The target was an HxlR-type helix-turn-helix protein from Actinomycetes. Its binding site was a mostly helical surface, where aromatic and aliphatic side chains lay among charged residues and short loops.

Target sequence: MTRSRAQDPNVCGVTAAIAVIDGKWKTILLWLLESSPHRPGELRRRLPGLTEKVLTQTLREMETDGLVHREVHDVRPLKTVYSLTAFGRELSEALAPVSDWGHRCLEKLAESQPVS

The starting design, a 93-residue minibinder: GEEEEREEAIRAILEEAAAVADFIEEEAKRKLARAKRRARRVRRRGLRRAGGDEEETREVEREARRAIRHQKRMDPMPLVFYALKTLAELRAQ

Here is the predicted structure of the unmutated complex.
């Protein structure tokens, strides 16, 4: 048994949301695409450690989950651009309070360290 | 040995995490600067439409401040989640 899908009627909403952002690049990609559409080559060049293979797979997963929209412009050479869907933007907004809470957790941990 | 391999894996994970964190921090500065420029433009247009009405002017100023606060809230979003994924990788070592 590996993992639950979002369409399982017994999966709570939090578990479904965590499954959708699985992997280490999806929240970063959401965050970048919130600002503007991006070409894949641009994303690959800007993110340390991100290979073309991992980026392609990650964007495909995000497209399947309805978070990003892939547009192909019929120009020479062919130009592919990714942008955030309305649904992806909703997810990005929903993650902000979780991030706020996490920041406070990191501050609590720093307070418990022996720092003079 | 196995301990040396574990230590090398941990080091590589931390080096990548540091580079990604640096990227996120630098990009957050850029995103905030863009948000401030947008807020100034929207504010200027709103003030022209308000035409000196004090209540409408106050609302325009509040809205501009809200937009900047929103961007500041969104800027650290990926750091926490990236950190959690990094911790998971480290525990697997």
């Amino acid at each position: 048994m590996t993992r639950s899908r979002a369409q399982d009627p017994n999966v709570c909403g939090v578990t479904a949301a965590i499954a959708v952002i699985d992997g280490k690049w999806k929240t970063i990609l959401l965050w970048l695409l919130e600002s503007s559409p991006h070409r894949p080559g641009e994303l690959r060049r800007r993110l340390p450690g991100l290979t073309e293979k991992v980026l392609t797979q990650t964007l495909r997963e995000m497209e399947t989950d309805g978070l990003v929209h892939r547009e192909v412009h019929d120009v020479r050479p062919l130009k592919t651009v990714y942008s955030l869907t309305a649904f992806g933007r909703e997810l990005s907004e929903a993650l902000a309070p979780v991030s706020d809470w996490g920041h406070r957790c990191l501050e609590k941990l720093a307070e418990s360290q022996p720092v003079s | 040995g196995e301990e040396e391999e574990r230590e090398e894996a941990i080091r590589a994970i931390l080096e990548e995490a540091a580079a990604v964190a640096d990227f996120i921090e630098e990009e957050a500065k850029r995103k905030l600067a863009r948000a401030k420029r947008r807020a100034r433009r929207v504010r200027r247009r709103g003030l022209r439409r308000a035409g000196g009405d004090e209540e409408e002017t106050r609302e325009v100023e509040r809205e501009a401040r809200r937009a900047i606060r929103h961007q500041k809230r969104m800027d650290p979003m990926p750091l926490v989640f990236y950190a959690l994924k990094t911790l998971a990788e480290l525990r697997a070592q």

All structures and binding effects described here were computed, not measured. Each mutant was built on the best design so far, called the reference, and its substitutions were carried forward only if it improved on that design.

## Mutant 1: positions 25 and 85

Predicted binding improved with E to R at position 25 and K to H at position 85, making this the new reference. Position 25, in the binder's first helix, made no lasting target contact either way. In the second helix, H85 lay against target G23 and K24, as the lysine had. Less positive charge beside K24 may have helped, but neither substitution was tested alone.

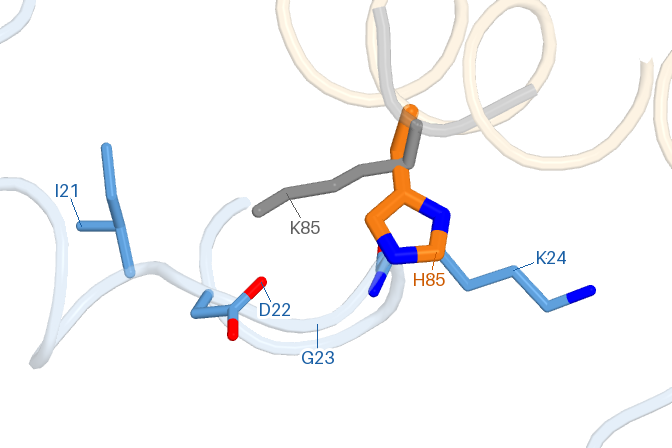
K to H at position 85 near target G23 and K24, with the old side chain gray, the new one orange and target residues blue. Dashes in these pictures mark polar contacts in a single prediction; the discussion ignores those that don't recur across predictions.

## Mutant 2: positions 23 and 77

With F to K at position 23 and M to H at position 77, predicted affinity fell sharply. Binder F23 had rested against target L32, R46 and L47, and binder M77 against target W31, L95 and S99. The mutant could not be placed reliably, so its contacts were unknown. Putting polar groups on these largely nonpolar patches was a plausible cause.

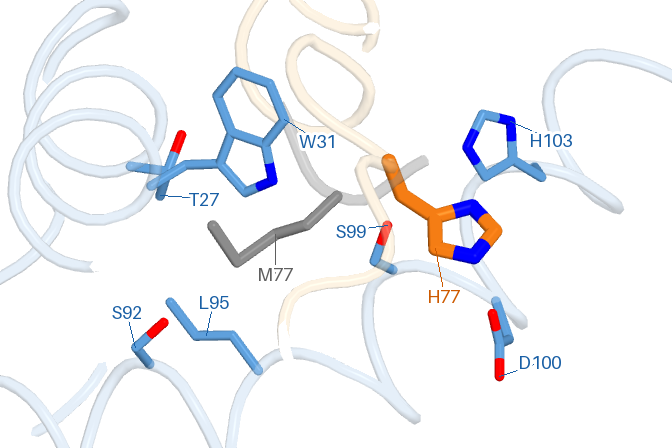
M to H at position 77, with target W31, L95 and S99.

## Mutant 3: positions 71 and 76

The mutant with Q to R at position 71 and P to A at position 76 performed far better in the predictions and became the reference. Binder R71 formed a salt bridge with target E34, where glutamine had made no stable contact. Position 76 only grazed target S99 before and after, but alanine restores a backbone hydrogen-bond donor and may have steadied the second helix. Binder H70 also gained a hydrogen bond to target E93. Either substitution, or both, could have driven the gain.

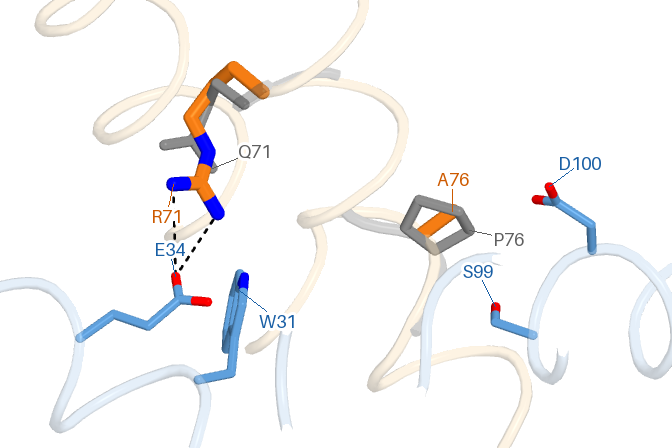
Q to R at position 71 and P to A at position 76, with target E34 and S99.

## Mutant 4: positions 75 and 77

Modelled binding was badly impaired by D to M at position 75 and M to Q at position 77. Position 75 lost its hydrogen bond to target W31. Binder Q77 stayed against target L95 and hydrogen-bonded to the backbone of S92, which apparently did not compensate.

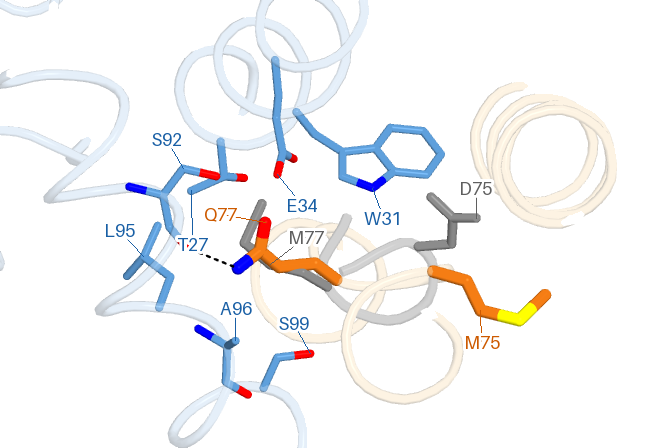
D to M at position 75 and M to Q at position 77, with target W31, S92 and L95.

## Mutant 5: positions 70 and 78

With H to F at position 70 and P to L at position 78, computed affinity dropped steeply. Position 70 traded its hydrogen bond to target E93 for contact with A96. Binder L78 touched target T27 as well as I28 and W31, but binder I24, V80 and F81 each lost contacts, suggesting that the larger side chain disturbed the fit.

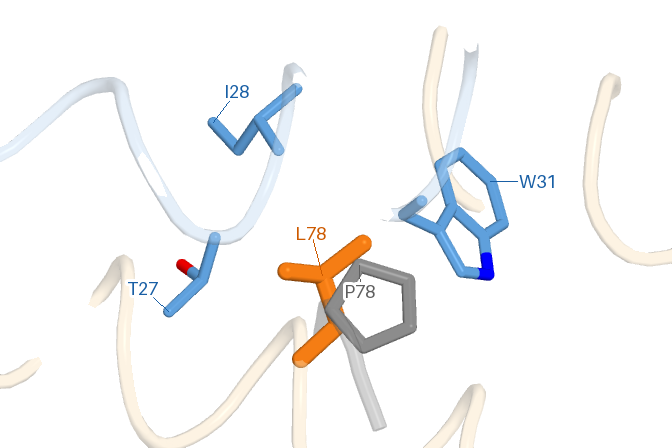
P to L at position 78, with target T27, I28 and W31.

## Mutant 6: positions 75 and 84

The mutant with D to N at position 75 and L to A at position 84 was predicted to match the reference. Binder N75 kept the hydrogen bond to target W31, suggesting that this bond mattered more than the charge. Shortening binder L84 removed its contact with target L106 at no evident cost.

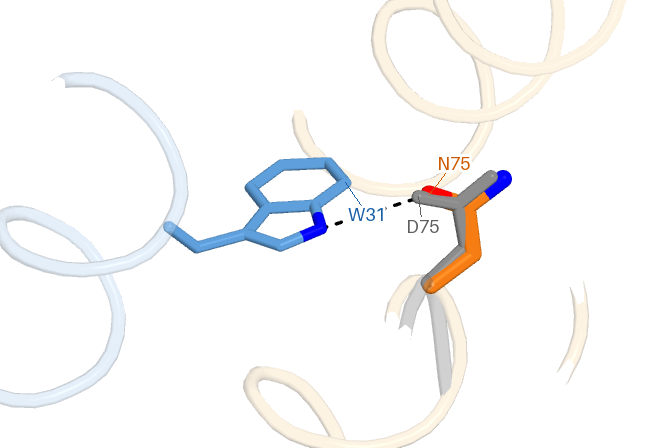
D to N at position 75, with target W31.

## Mutant 7: positions 23 and 73

Predicted binding suffered greatly under F to L at position 23 and R to D at position 73. Leucine still met target R46 and L47 but no longer reached L32. Binder D73 gave up arginine's salt bridge to target D100 and only brushed A96. Both losses could have contributed.

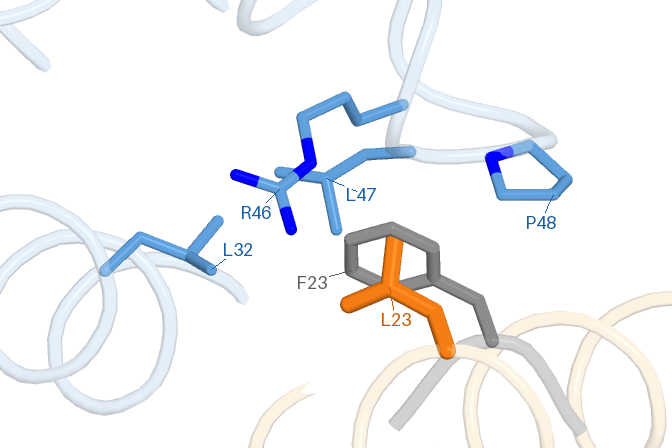
F to L at position 23, with target L32, R46 and L47.

## Mutant 8: positions 27 and 81

With E to I at position 27 and F to H at position 81, expected affinity declined. Binder I27 kept contact with target W31 but lost L32 and the salt bridge to R46. Binder H81 hydrogen-bonded to target T27 and the I21 backbone while losing phenylalanine's contacts with L95, V98 and S99. That largely hydrophobic pocket probably suited a nonpolar ring better.

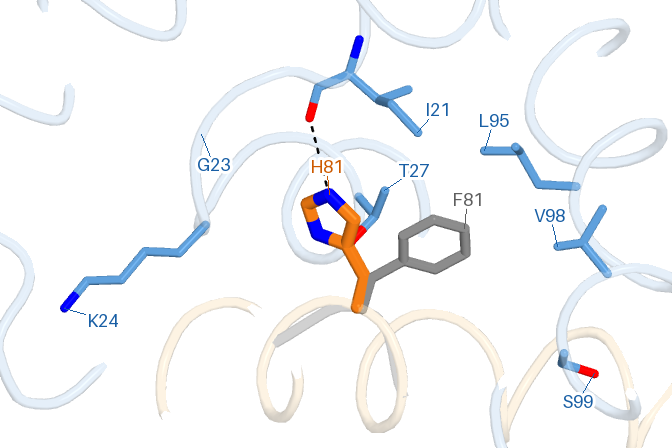
F to H at position 81, with target I21, T27, L95 and V98.

## Mutant 9: positions 23 and 83

The mutant with F to Y at position 23 and A to W at position 83 was computed to perform worse than the reference. Tyrosine kept phenylalanine's contacts and added a hydrogen bond to target R46. Tryptophan, despite its size, only skimmed target L106, where alanine had sat closely. These contacts did not clearly explain the decline.

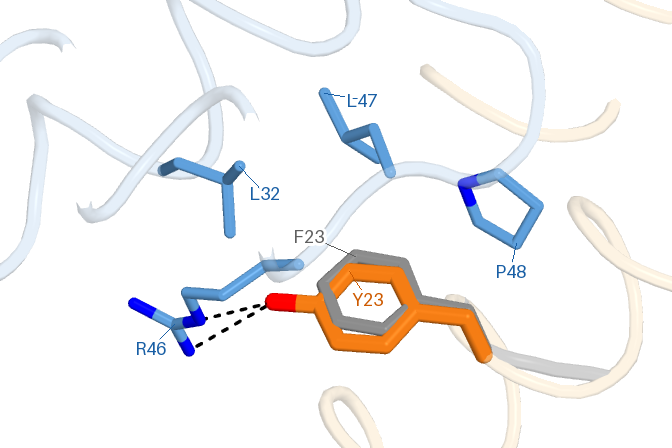
F to Y at position 23, with target L32, R46 and L47.

## Mutant 10: positions 27 and 77

Modelled binding weakened under E to D at position 27 and M to K at position 77. Aspartate kept the charge but lost target L32 and the R46 salt bridge, presumably for lack of reach. Binder K77 gained a salt bridge to target E34 and hydrogen bonds to S92, though placing a charge beside L95 may have been costly.

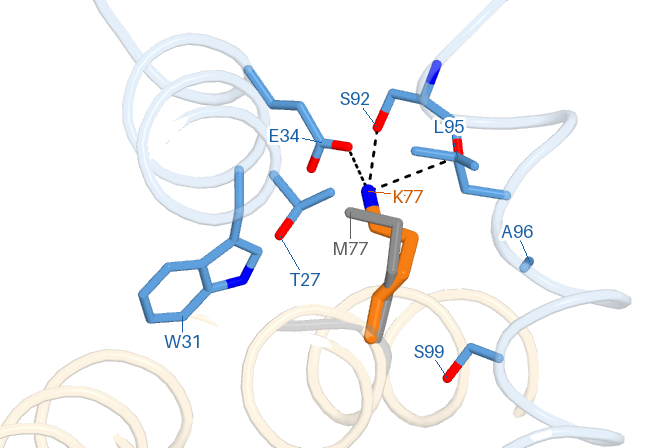
M to K at position 77, with target E34, S92 and L95.

## Mutant 11: positions 27 and 76

With E to R at position 27 and A to Y at position 76, predicted affinity plunged. Binder R27 hydrogen-bonded to target S35 but brought a positive charge close to R46, probably turning attraction into repulsion. Binder A28 and K31 also lost their hold on target W31. The new tyrosine made only glancing contact with target S99 and H103.

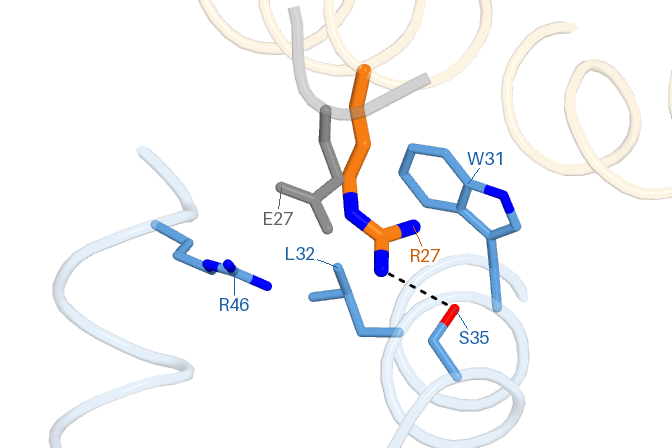
E to R at position 27, with target W31, S35 and R46.

## Mutant 12: positions 76 and 85

The mutant with A to P at position 76 and H to Y at position 85 fared worse than the reference in the predictions. Binder Y85 stayed against target G23 and K24 and added a hydrogen bond to the G23 backbone. Position 76 remained marginal to the interface, so the contacts offered little explanation. The returning proline may have strained the helix.

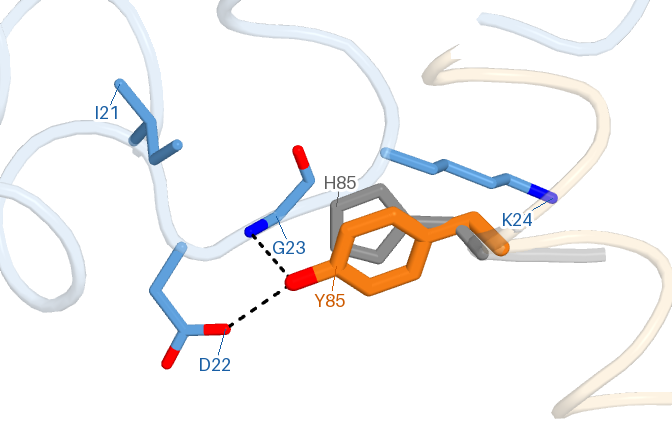
H to Y at position 85, with target G23 and K24.

## Mutant 13: positions 70 and 89

Computed binding was impaired by H to S at position 70 and E to R at position 89. Serine lost the hydrogen bond to target E93, while arginine replaced a salt bridge to target K24 with a pairing of like charges. Either could have accounted for the result.

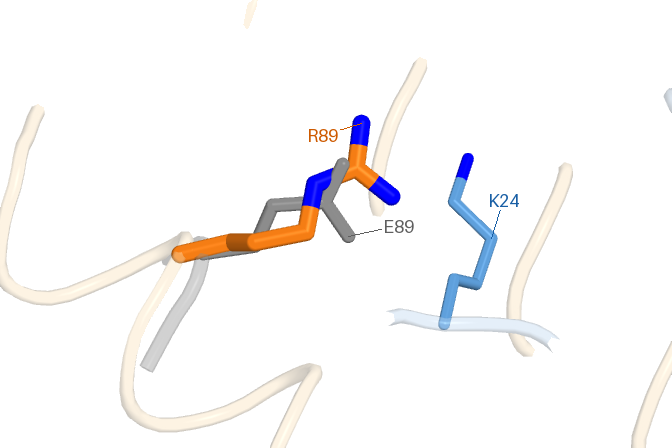
E to R at position 89, with target K24.

## Mutant 14: positions 89 and 91

With E to D at position 89 and R to L at position 91, predicted affinity held steady. The shorter acid still formed the salt bridge to target K24. Binder R91 had scarcely reached target L109, so losing that contact probably meant little.

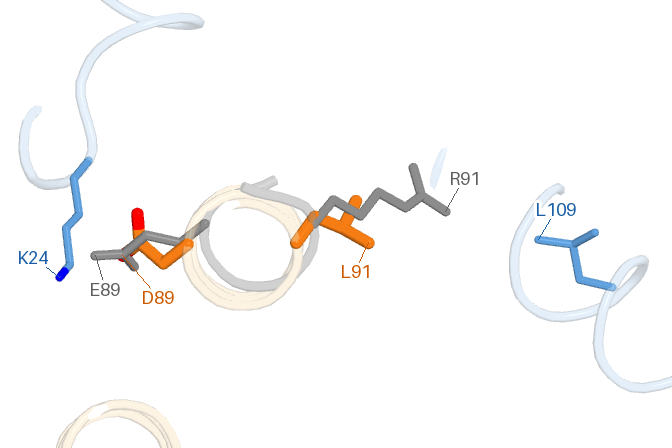
E to D at position 89 and R to L at position 91, with target K24 and L109.

## Mutant 15: positions 16 and 19

The mutant with E to K at position 16 and A to K at position 19 was modelled as on par with the reference. Position 16 exchanged its salt bridge to target K24 for a like-charge approach, but gained contact with W25, which may have compensated. Position 19 stayed against target P48.

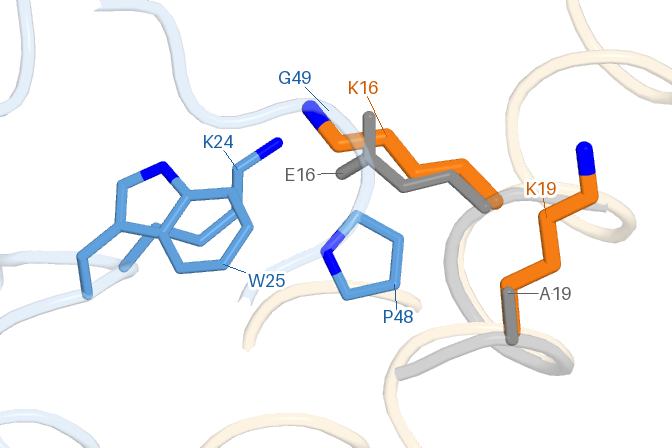
E to K at position 16 and A to K at position 19, with target K24, W25 and P48.

## Mutant 16: positions 27 and 73

Predicted binding worsened under E to S at position 27 and R to K at position 73. Serine touched target W31 but lost L32 and the R46 salt bridge. Lysine kept the bridge to target D100 but lost contact with A96. Every replacement of binder E27 had accompanied a decline, making it the likelier cause, though it was never changed alone.

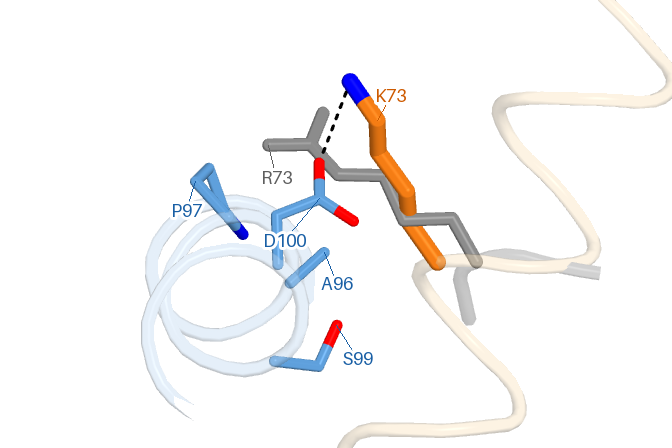
R to K at position 73, with target A96, S99 and D100.

## What the target wanted

The best design was mutant 3, predicted to bind far better than the start. It carried E to R at position 25, Q to R at position 71, P to A at position 76 and K to H at position 85.

Final sequence: GEEEEREEAIRAILEEAAAVADFIREEAKRKLARAKRRARRVRRRGLRRAGGDEEETREVEREARRAIRHRKRMDAMPLVFYALHTLAELRAQ

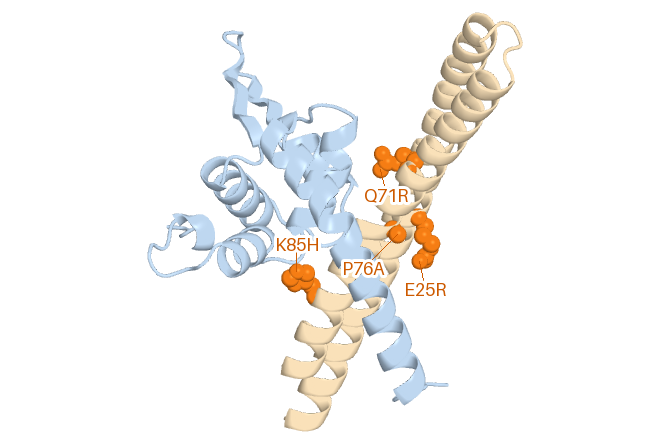
The final complex, with the target pale blue, the binder pale orange and side chains that differ from the start as orange spheres.

Because substitutions came in pairs, preferences at single positions remained inferences. The predictions favored a nonpolar center: binder F23 against target L32 and L47, M77 against target L95, a compact P78 against target I28 and W31, and F81 among target I21, L95 and V98.

Around that center, they favored complementary charges on the binder: glutamate at 27 for target R46, arginine at 71 and 73 for target E34 and D100, and either acid at 89 for target K24. They also favored hydrogen-bonding side chains at 70 and 75 for target E93 and W31, along with alanine at 76 and histidine at 85. Binder positions 16, 19, 84 and 91 tolerated the changes tried.

The predictions argued against polar replacements at binder positions 23, 77 and 81, even ones that added hydrogen bonds, against shortening 27, and against reversing the charge at 27, 73 or 89.